# Side-chain replacements in a minibinder against an archaeal thioesterase domain-containing protein

The surface covered by the binder had three parts: an exposed β-strand, a neighbouring helix with the loop leading into it, and a tail at the C-terminus. It belonged to a thioesterase domain-containing protein from Archaea, and the sequence used may represent one domain of that protein.

Target sequence: MPLKFSIELPVQFRDIDVMGHVNNATYLQYMETARVELARSLGQVTRGFHAGFIVASARCEFKKPIRDERRITVSVWVSRIGDSSWDLDYSIRGPRKAEYAIGRTTQVAYDYRTRSAVRISGKLKRELAKHVGPPLKFRETG

Starting binder, 94 residues: DTDPNERRFRRVIDLRDGSTITADIIVFGPDRFSLHVSLRSATDDLATLALRDRAVRRAFELANELENASDNGFTDEAARGTLALLREAVDAMQ

Here is the predicted structure of the unmutated complex.
């Protein structure tokens, strides 16, 4: 069952800090790019940003610094569907399957005209359900 | 396989509109940590949502800066510093 959507991204020179590692803020950009590409596959993207939702939280667990990589792979899938919100989980890996980081963002369905959270549409729920996978386990107290 | 022990740091930042930003850091190794930033909104105002986005980016930038300033990776001091500087940055954003 194809539970994950994956993209391959170049590691850009401008994203590398003086220590030779991809800086931590760039991981947010990797996750955002993957989220945008998933949204495009679901028909949810309009003119240059993610219409119809907001991101309420972002989380990243850094497992090891990215060094000496030309390209990385970001996998993204749906780990939870709620009434008005859903979680996306991310895995950021090298070409030899080294996992550099995992992440989670929570999106809330949002009507920009009324400036309010709304219920997830039936259509969006059906599309999200196609990409459901097991939640990542982050370091937390149980 | 779980040494060093996990250390947890949290800061709750109150916003003028009654919303809150919570930042959580767990340190579990020299180059291993987690950072979680979330907003509990008192309003659905777009300015408050944009402030959260700026806070998330700033938190990740601060964590990077403090990690790079340390000879020992992302330490407990880097975690404490990240949260303290984030609060100052968010206060200035308001």
């Amino acid at each position: 069952m194809p539970l994950k959507f994956s993209i391959e991204l170049p590691v850009q020179f401008r994203d590398i800090d003086v220590m030779g590692h991809v800086n931590n803020a760039t991981y947010l950009q990797y996750m955002e790019t993957a989220r945008v590409e998933l949204a495009r596959s679901l028909g949810q993207v309009t003119r240059g940003f993610h219409a119809g939702f907001i991101v309420a939280s972002a989380r990243c667990e850094f497992k090891k610094p990215i060094r000496d990589e030309r390209r990385i792979t970001v996998s993204v899938w749906v780990s939870r569907i709620g009434d008005s919100s859903w979680d996306l989980d991310y895995s950021i890996r090298g070409p030899r399957k080294a996992e550099y980081a995992i992440g989670r963002t929570t999106q809330v369905a949002y009507d920009y005209r009324t400036r309010s959270a709304v219920r997830i549409s039936g259509k969006l729920k059906r599309e999200l359900a196609k990409h459901v996978g097991p939640p990542l386990k982050f370091r937390e107290t149980g | 396989d779980t040494d060093p022990n996990e250390r947890r740091f949290r800061r709750v930042i109150d916003l003028r509109d009654g919303s809150t930003i919570t930042a959580d850091i767990i340190v579990f190794g020299p180059d291993r940590f987690s950072l979680h930033v979330s907003l509990r909104s008192a309003t659905d105002d777009l300015a408050t949502l944009a402030l959260r986005d700026r806070a998330v980016r700033r938190a990740f930038e601060l964590a990077n800066e403090l990690e790079n300033a340390s000879d020992n990776g992302f330490t407990d001091e880097a975690a404490r510093g990240t949260l303290a500087l984030l609060r100052e940055a968010v206060d200035a954003m308001q």

All structures and binding effects described here came from computation, and none was measured.

In the starting complex, the binder's third strand paired with the target's strand, with binder F33, L35, V37 and L39 making backbone hydrogen bonds to target F62, C60, A58 and A56, respectively. The binder's first helix ran alongside, from target Y110 at one end to target D17 at the other. Each step below was compared with the baseline, the best design up to that point.

## Step 1: D31→Q + F33→V

Binder D31, in a loop, rested against target P65, while F33 on the third strand met target F62 through both backbone and side chain. With the two replaced, the design was far less likely to bind, by the model, and was set aside.

Those contacts all survived, and Q31 added a hydrogen bond to target R67, so the contacts did not explain the loss. Valine may have filled the space beside target F62 too sparsely, but neither replacement was tested alone.

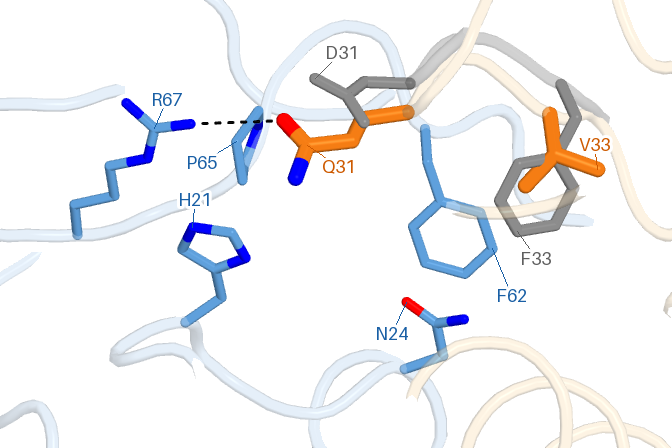
Binder D31→Q + F33→V, with old side chains in gray, new ones in orange, and target residues including F62, P65 and R67 in blue. Dashes in these pictures mark polar contacts in a single prediction; some don't hold up in repeat predictions, and the text doesn't count them.

## Step 2: F60→R

From the first helix, binder F60 reached target N24, A25, L28, C60 and F62. Arginine here gave a much poorer predicted binder, and the starting design remained the baseline.

The variant could not be placed reliably on the target, leaving its contacts unknown. A plausible explanation is that a largely nonpolar pocket lost a well-fitting ring and was offered a charge that is costly to bury.

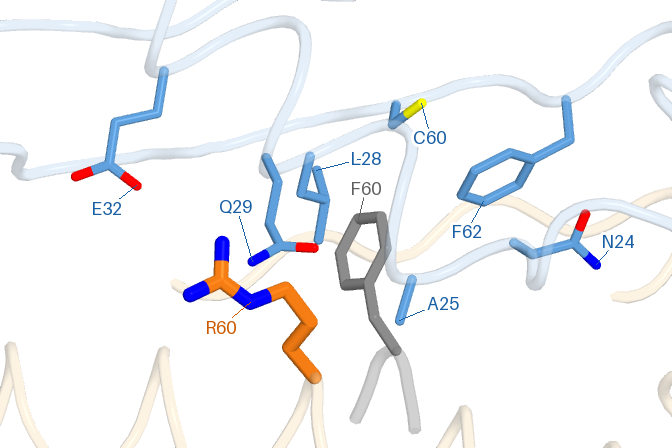
Binder F60→R among target N24, A25, L28, C60 and F62.

## Step 3: L49→Y

Earlier in the same helix, binder L49 lay against target I54 and Y110. The predicted effect of tyrosine was positive, and Y49 entered the baseline.

In this model, Y49 touched only target I54. Elsewhere, binder I26 reached target E140, binder N64 hydrogen-bonded to target D17, and binder D44 stopped packing against target Y110. The broad ring may have covered the isoleucine better or shifted how the binder sat.

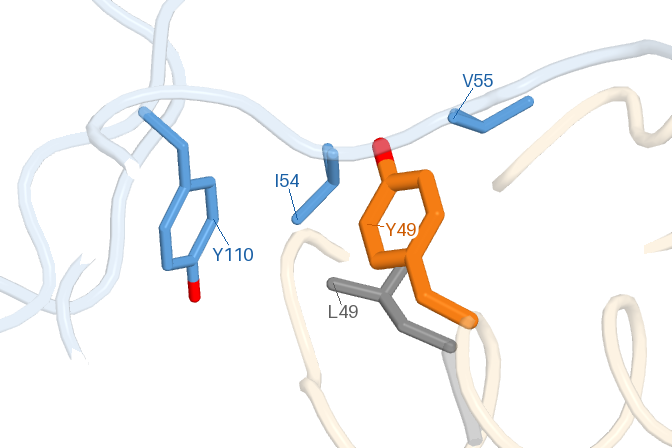
Binder L49→Y beside target I54, V55 and Y110.

## Step 4: S34→N

Binder S34, on the third strand, touched target E61. Asparagine left the design about as likely to bind, by the model, and was not kept.

N34 packed against and hydrogen-bonded to both target R59 and E61, while binder F60 lost contact with target N24 and binder N64 its bond to target D17. Surface hydrogen bonds compete with water, which may have limited their value.

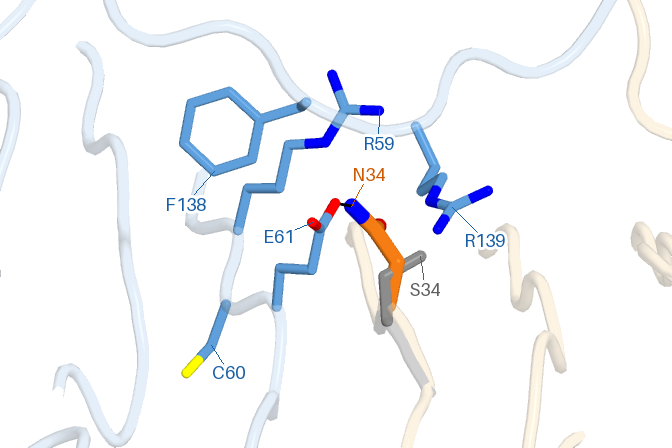
Binder S34→N near target R59, E61 and R139.

## Step 5: E6→Q + D31→L

Both positions lay in binder loops, where E6 formed a salt bridge with target R139 and D31 touched target P65. The pair had essentially no predicted effect, so the baseline stood.

Q6 held target R139 by a hydrogen bond, and L31 stayed against target P65. Binder R8 and D24 each lost a contact with the target's tail, but binder D3 formed a salt bridge with target R139, perhaps compensating.

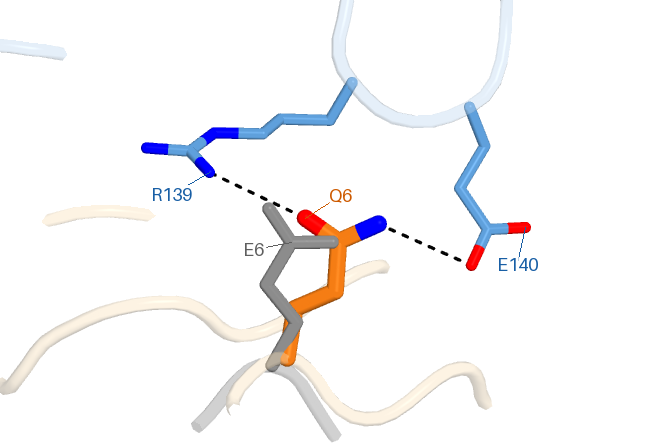
Binder E6→Q beside target R139 and E140.

## Step 6: R32→S

The long side chain of binder R32, on the third strand, lay against target K63. Serine made neither a better nor a poorer predicted binder and was not adopted.

S32 hydrogen-bonded to the backbone of target K63, and the two contacts gained in step 3 disappeared. The arginine's length and charge seemed dispensable.

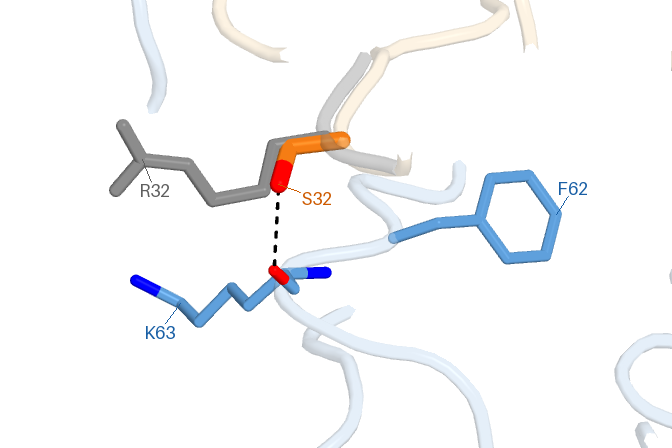
Binder R32→S next to target F62 and K63.

## Step 7: D3→Q

In the baseline, D3 in the binder's N-terminal loop only grazed target R139. The predicted effect of glutamine was negligible, and aspartate stayed.

Q3 found no lasting partner on the target, consistent with a position that contributed little in this baseline.

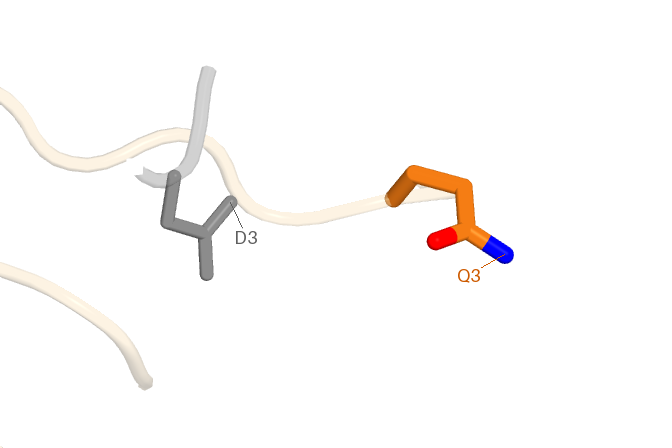
Binder D3→Q, with the old binder superimposed on the new pose and no target residue near enough to draw.

## Step 8: Y49→L + V56→Y

On the first helix, binder Y49 covered target I54, and V56 touched target L28 and A58. Replacing both made the design less likely to bind, by the model, and the baseline was retained.

L49 again touched target I54 and Y110, while Y56 reached target V55 as well as L28 and A58. Other additions included a salt bridge from binder R57 to target E32. Undoing step 3 probably accounted for some of the loss. Y56 did not make up for it, although its own effect was not isolated.

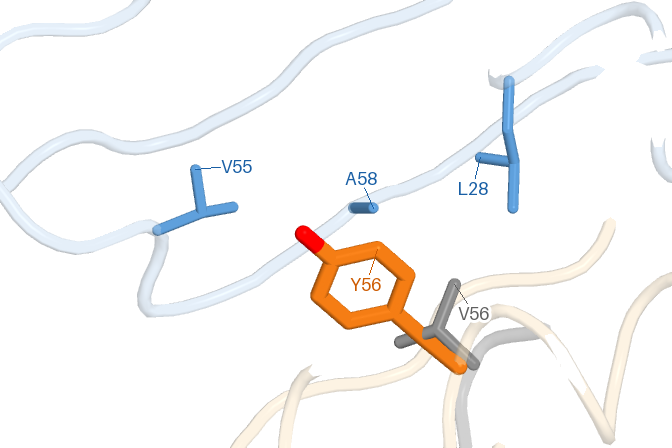
Binder V56→Y against target L28, V55 and A58.

## Step 9: L39→F + N64→R

Binder L39 paired through its backbone with target A56. On the helix, binder N64 lay against target N23 and N24 and hydrogen-bonded to target D17 and the N24 backbone. The predicted effect of the pair was negative, and neither was carried forward.

F39 preserved the strand pairing. R64 formed a salt bridge with target D17 but lost the bond to the target backbone and the contact with target N23. A short polar residue may have fitted this site better, though the bulkier F39 could equally have been responsible.

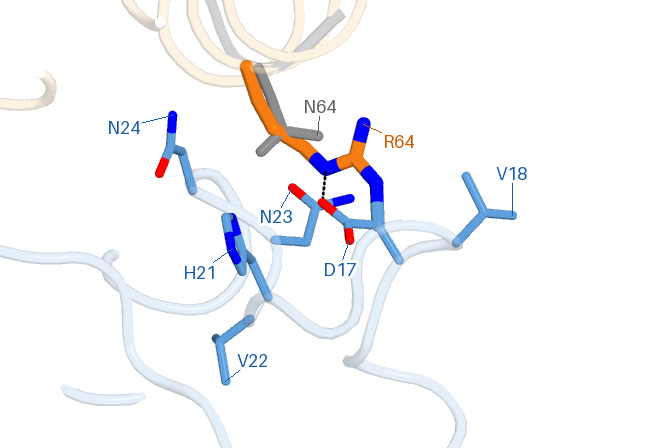
Binder N64→R near target D17, N23 and N24.

## Step 10: A63→T

Binder A63, one helical turn beyond F60, made only marginal contact with target N24. Threonine produced a better predicted binder, which became the baseline.

T63 hydrogen-bonded to target N24, and no other contact changed. The gain most likely came from placing a hydroxyl within reach of a polar side chain while adding little bulk.

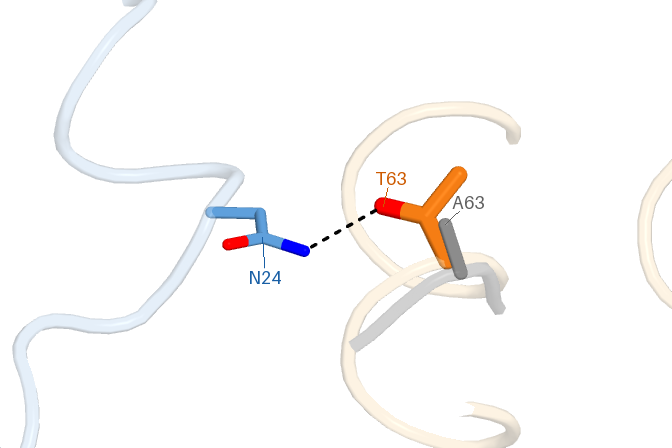
Binder A63→T beside target N24.

## Step 11: N64→D

Binder N64 now hydrogen-bonded to target D17, N23 and the backbone of N24. By the model, the aspartate variant was about equally likely to bind, so asparagine remained.

D64 kept the packing against target N23 and N24 and the backbone bond, but lost the other two bonds and brought a like charge near target D17. That this was tolerated suggested that size and the backbone bond mattered more here than charge.

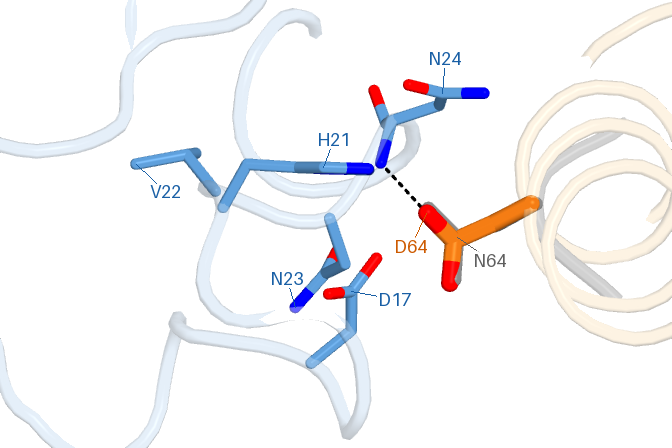
Binder N64→D with target D17, N23 and N24.

## Step 12: F33→L + H36→F

On the third strand, binder F33 adjoined target F62, and H36 lay against target R59. The predicted effect was neutral, leaving the baseline unchanged.

L33 kept both the backbone bond and the packing, and F36 spread across target S57, A58 and R59. Binder V56 lost touch with target A58, and binder E67 its bond to target N24. Leucine may have substituted for the ring better than valine did in step 1, but each came with a second replacement.

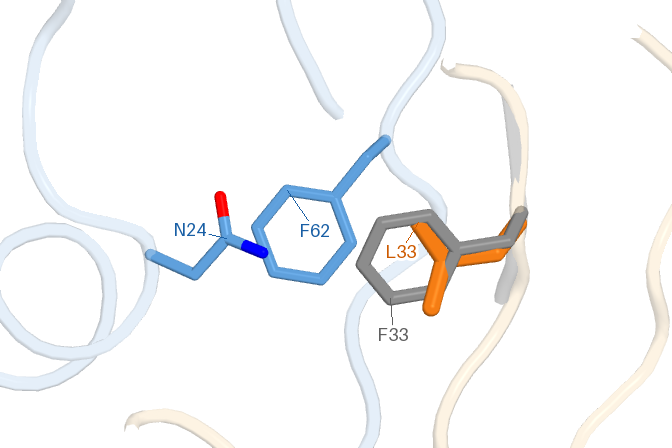
Binder F33→L near target N24 and F62.

## Step 13: L35→I + D53→N

Binder L35 made a backbone hydrogen bond with target C60, whereas D53 on the helix had no consistent target contact. The variant was a comparable predicted binder and was not kept.

I35 maintained the bond, and N53 just brushed target V55. Both changes were conservative, which probably left the interface much as it had been.

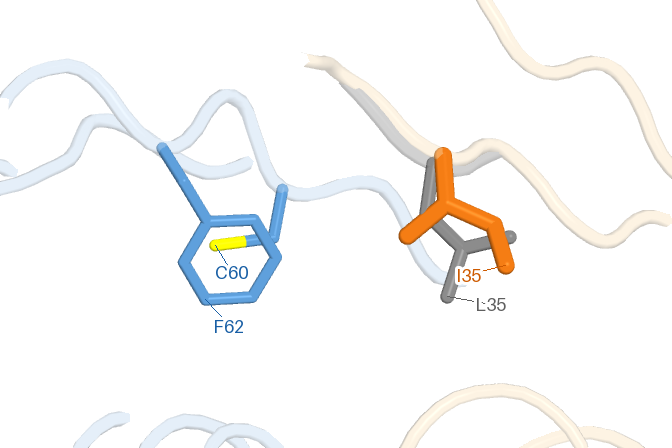
Binder L35→I beside target C60 and F62.

## Step 14: D31→N + D44→A

Binder D31 touched target P65. In another loop, binder D44 bonded through its backbone to target Y110, lay against target S116 and A117, and hydrogen-bonded to the latter's backbone. The replacements had no appreciable predicted effect, and both aspartates stayed.

N31 left target P65 and only skimmed target F62, while A44 retained just the backbone bond to target Y110. The lost side-chain contacts apparently contributed little.

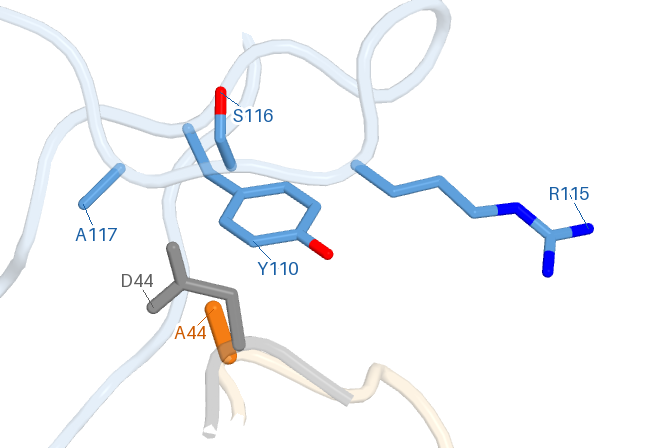
Binder D44→A near target Y110, S116 and A117.

## Step 15: E6→D + R52→F

Binder E6 was salt-bridged to target R139. From the helix, binder R52 lay across target V55 and A56 and hydrogen-bonded to the V55 backbone. The new design was more likely to bind, by the model, and both replacements joined the baseline.

D6 kept the salt bridge. F52 gave up the hydrogen bond but covered target V55, A56 and S57. At the target's tail, binder D1 and R8 gained hydrogen bonds to the backbones of target E140 and T141, and binder D3 a salt bridge with target R139. The ring may have suited the nonpolar patch, and the shorter acid may have drawn the tail closer, but their shares could not be separated.

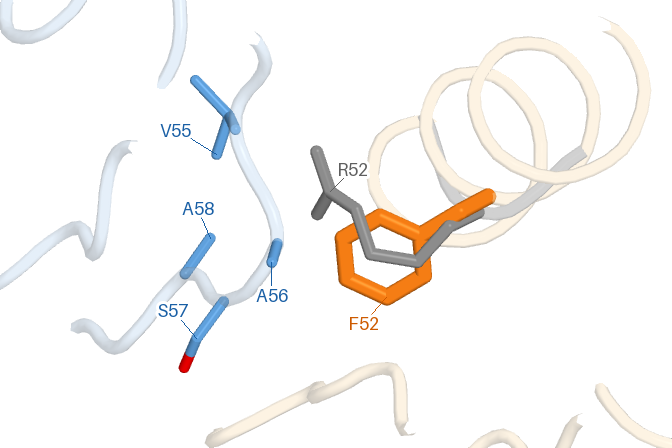
Binder R52→F over target V55, A56, S57 and A58.

## Step 16: N68→S

Late in the first helix, binder N68 hydrogen-bonded to target D17 and touched target M19. Serine yielded a similar predicted binder, and the baseline held.

S68 scarcely reached either residue, suggesting that these contacts at the rim of the interface were worth little.

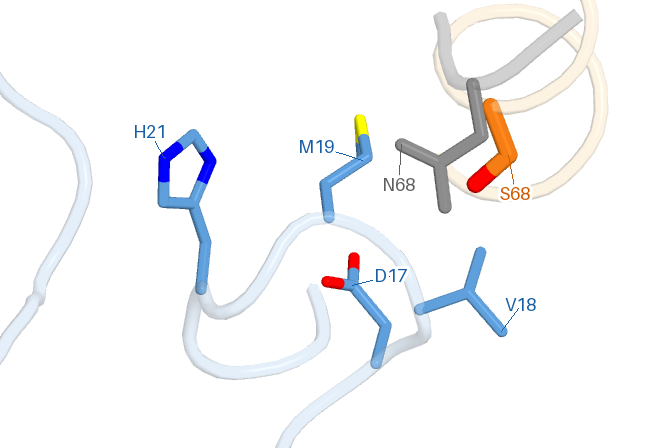
Binder N68→S near target D17 and M19.

## Step 17: D1→W

The binder's first residue, D1, shared a backbone hydrogen bond with target E140. With tryptophan there, the design was about as likely to bind, by the model, and D1 was retained.

W1 kept that bond, added another to the backbone of target F138, and lay against target K137 and R139. The cost of ordering two flexible chain ends may have offset these additions.

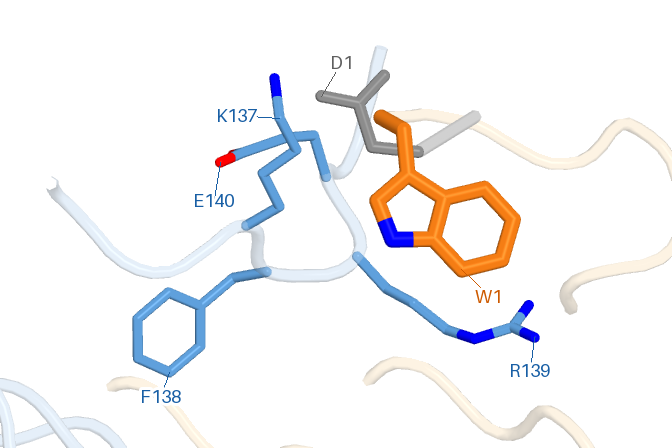
Binder D1→W alongside target K137, F138, R139 and E140.

## Step 18: D1→P + D24→L

Binder D1 bonded to the backbone of target E140, and binder D24, on the second strand, touched target T141. Together the replacements had little predicted effect, and neither was adopted.

P1 made no persistent contact, L24 only grazed target E140, and binder I26 parted from target T141. The tip of the target's tail thus appeared to offer little grip.

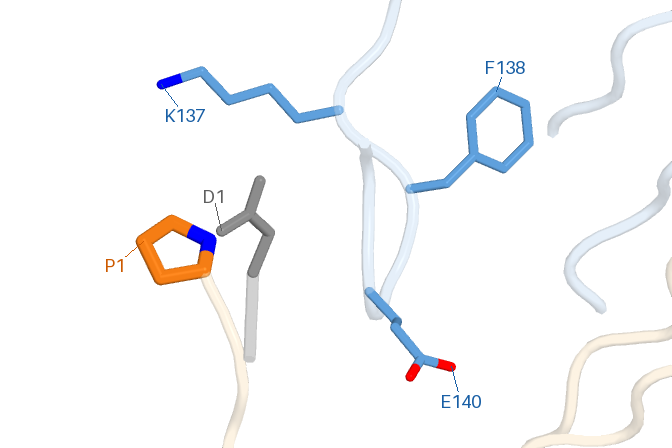
Binder D1→P near target K137, F138 and E140.

## Step 19: T2→I

Binder T2, in the N-terminal loop, made glancing contact with target E140. Isoleucine gave an essentially equivalent predicted binder and was not carried forward.

I2 lay against target G142, while binder D1 lost its backbone bond to target E140. One peripheral contact was probably traded for another.

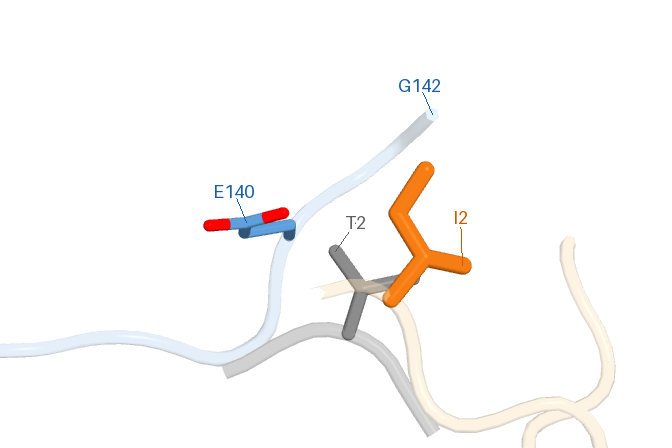
Binder T2→I beside target E140 and G142.

## The resulting design: E6→D + L49→Y + R52→F + A63→T

The baseline set in step 15 ranked highest in the series. It was a far better predicted binder than the starting design, and its interface was modelled with confidence.

Final binder: DTDPNDRRFRRVIDLRDGSTITADIIVFGPDRFSLHVSLRSATDDLATYALFDRAVRRAFELTNELENASDNGFTDEAARGTLALLREAVDAMQ

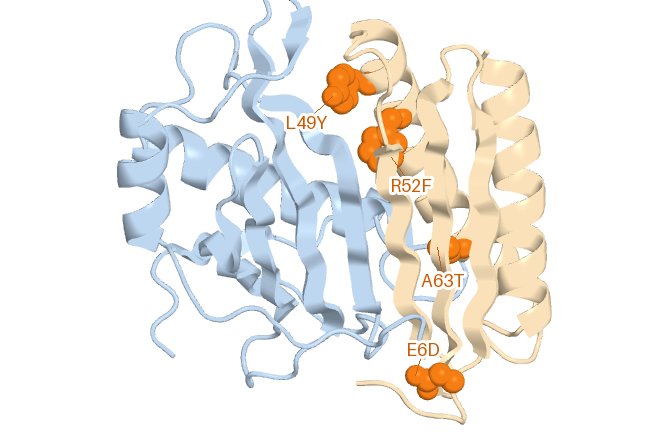
The final complex, with the target in pale blue, the binder in pale orange, and the side chains of E6→D + L49→Y + R52→F + A63→T as orange spheres.

## What the predictions favored for this target

The predictions favored a binder that paired positions 33, 35, 37 and 39 with the target's strand and covered the adjacent nonpolar surface with a helix. That helix did best with aromatic side chains: F60 in the pocket around target L28 and F62, Y49 on target I54, and F52 over target V55 and A56, the last tested only together with D6 near target R139. Around target N24, the favored design used short polar side chains, with threonine at binder position 63 and asparagine at 64, where aspartate served about as well.

The clearest thing to avoid was arginine in place of binder F60. Valine at 33, tyrosine at 56, phenylalanine at 39 and arginine at 64 also warranted caution, although each appeared only in a double replacement. Adding or removing contacts at the rim and the binder's N-terminus usually made little difference. Predicted binding appeared to depend most on close nonpolar packing beside the paired strands, supported by a well-placed hydrogen bond to target N24.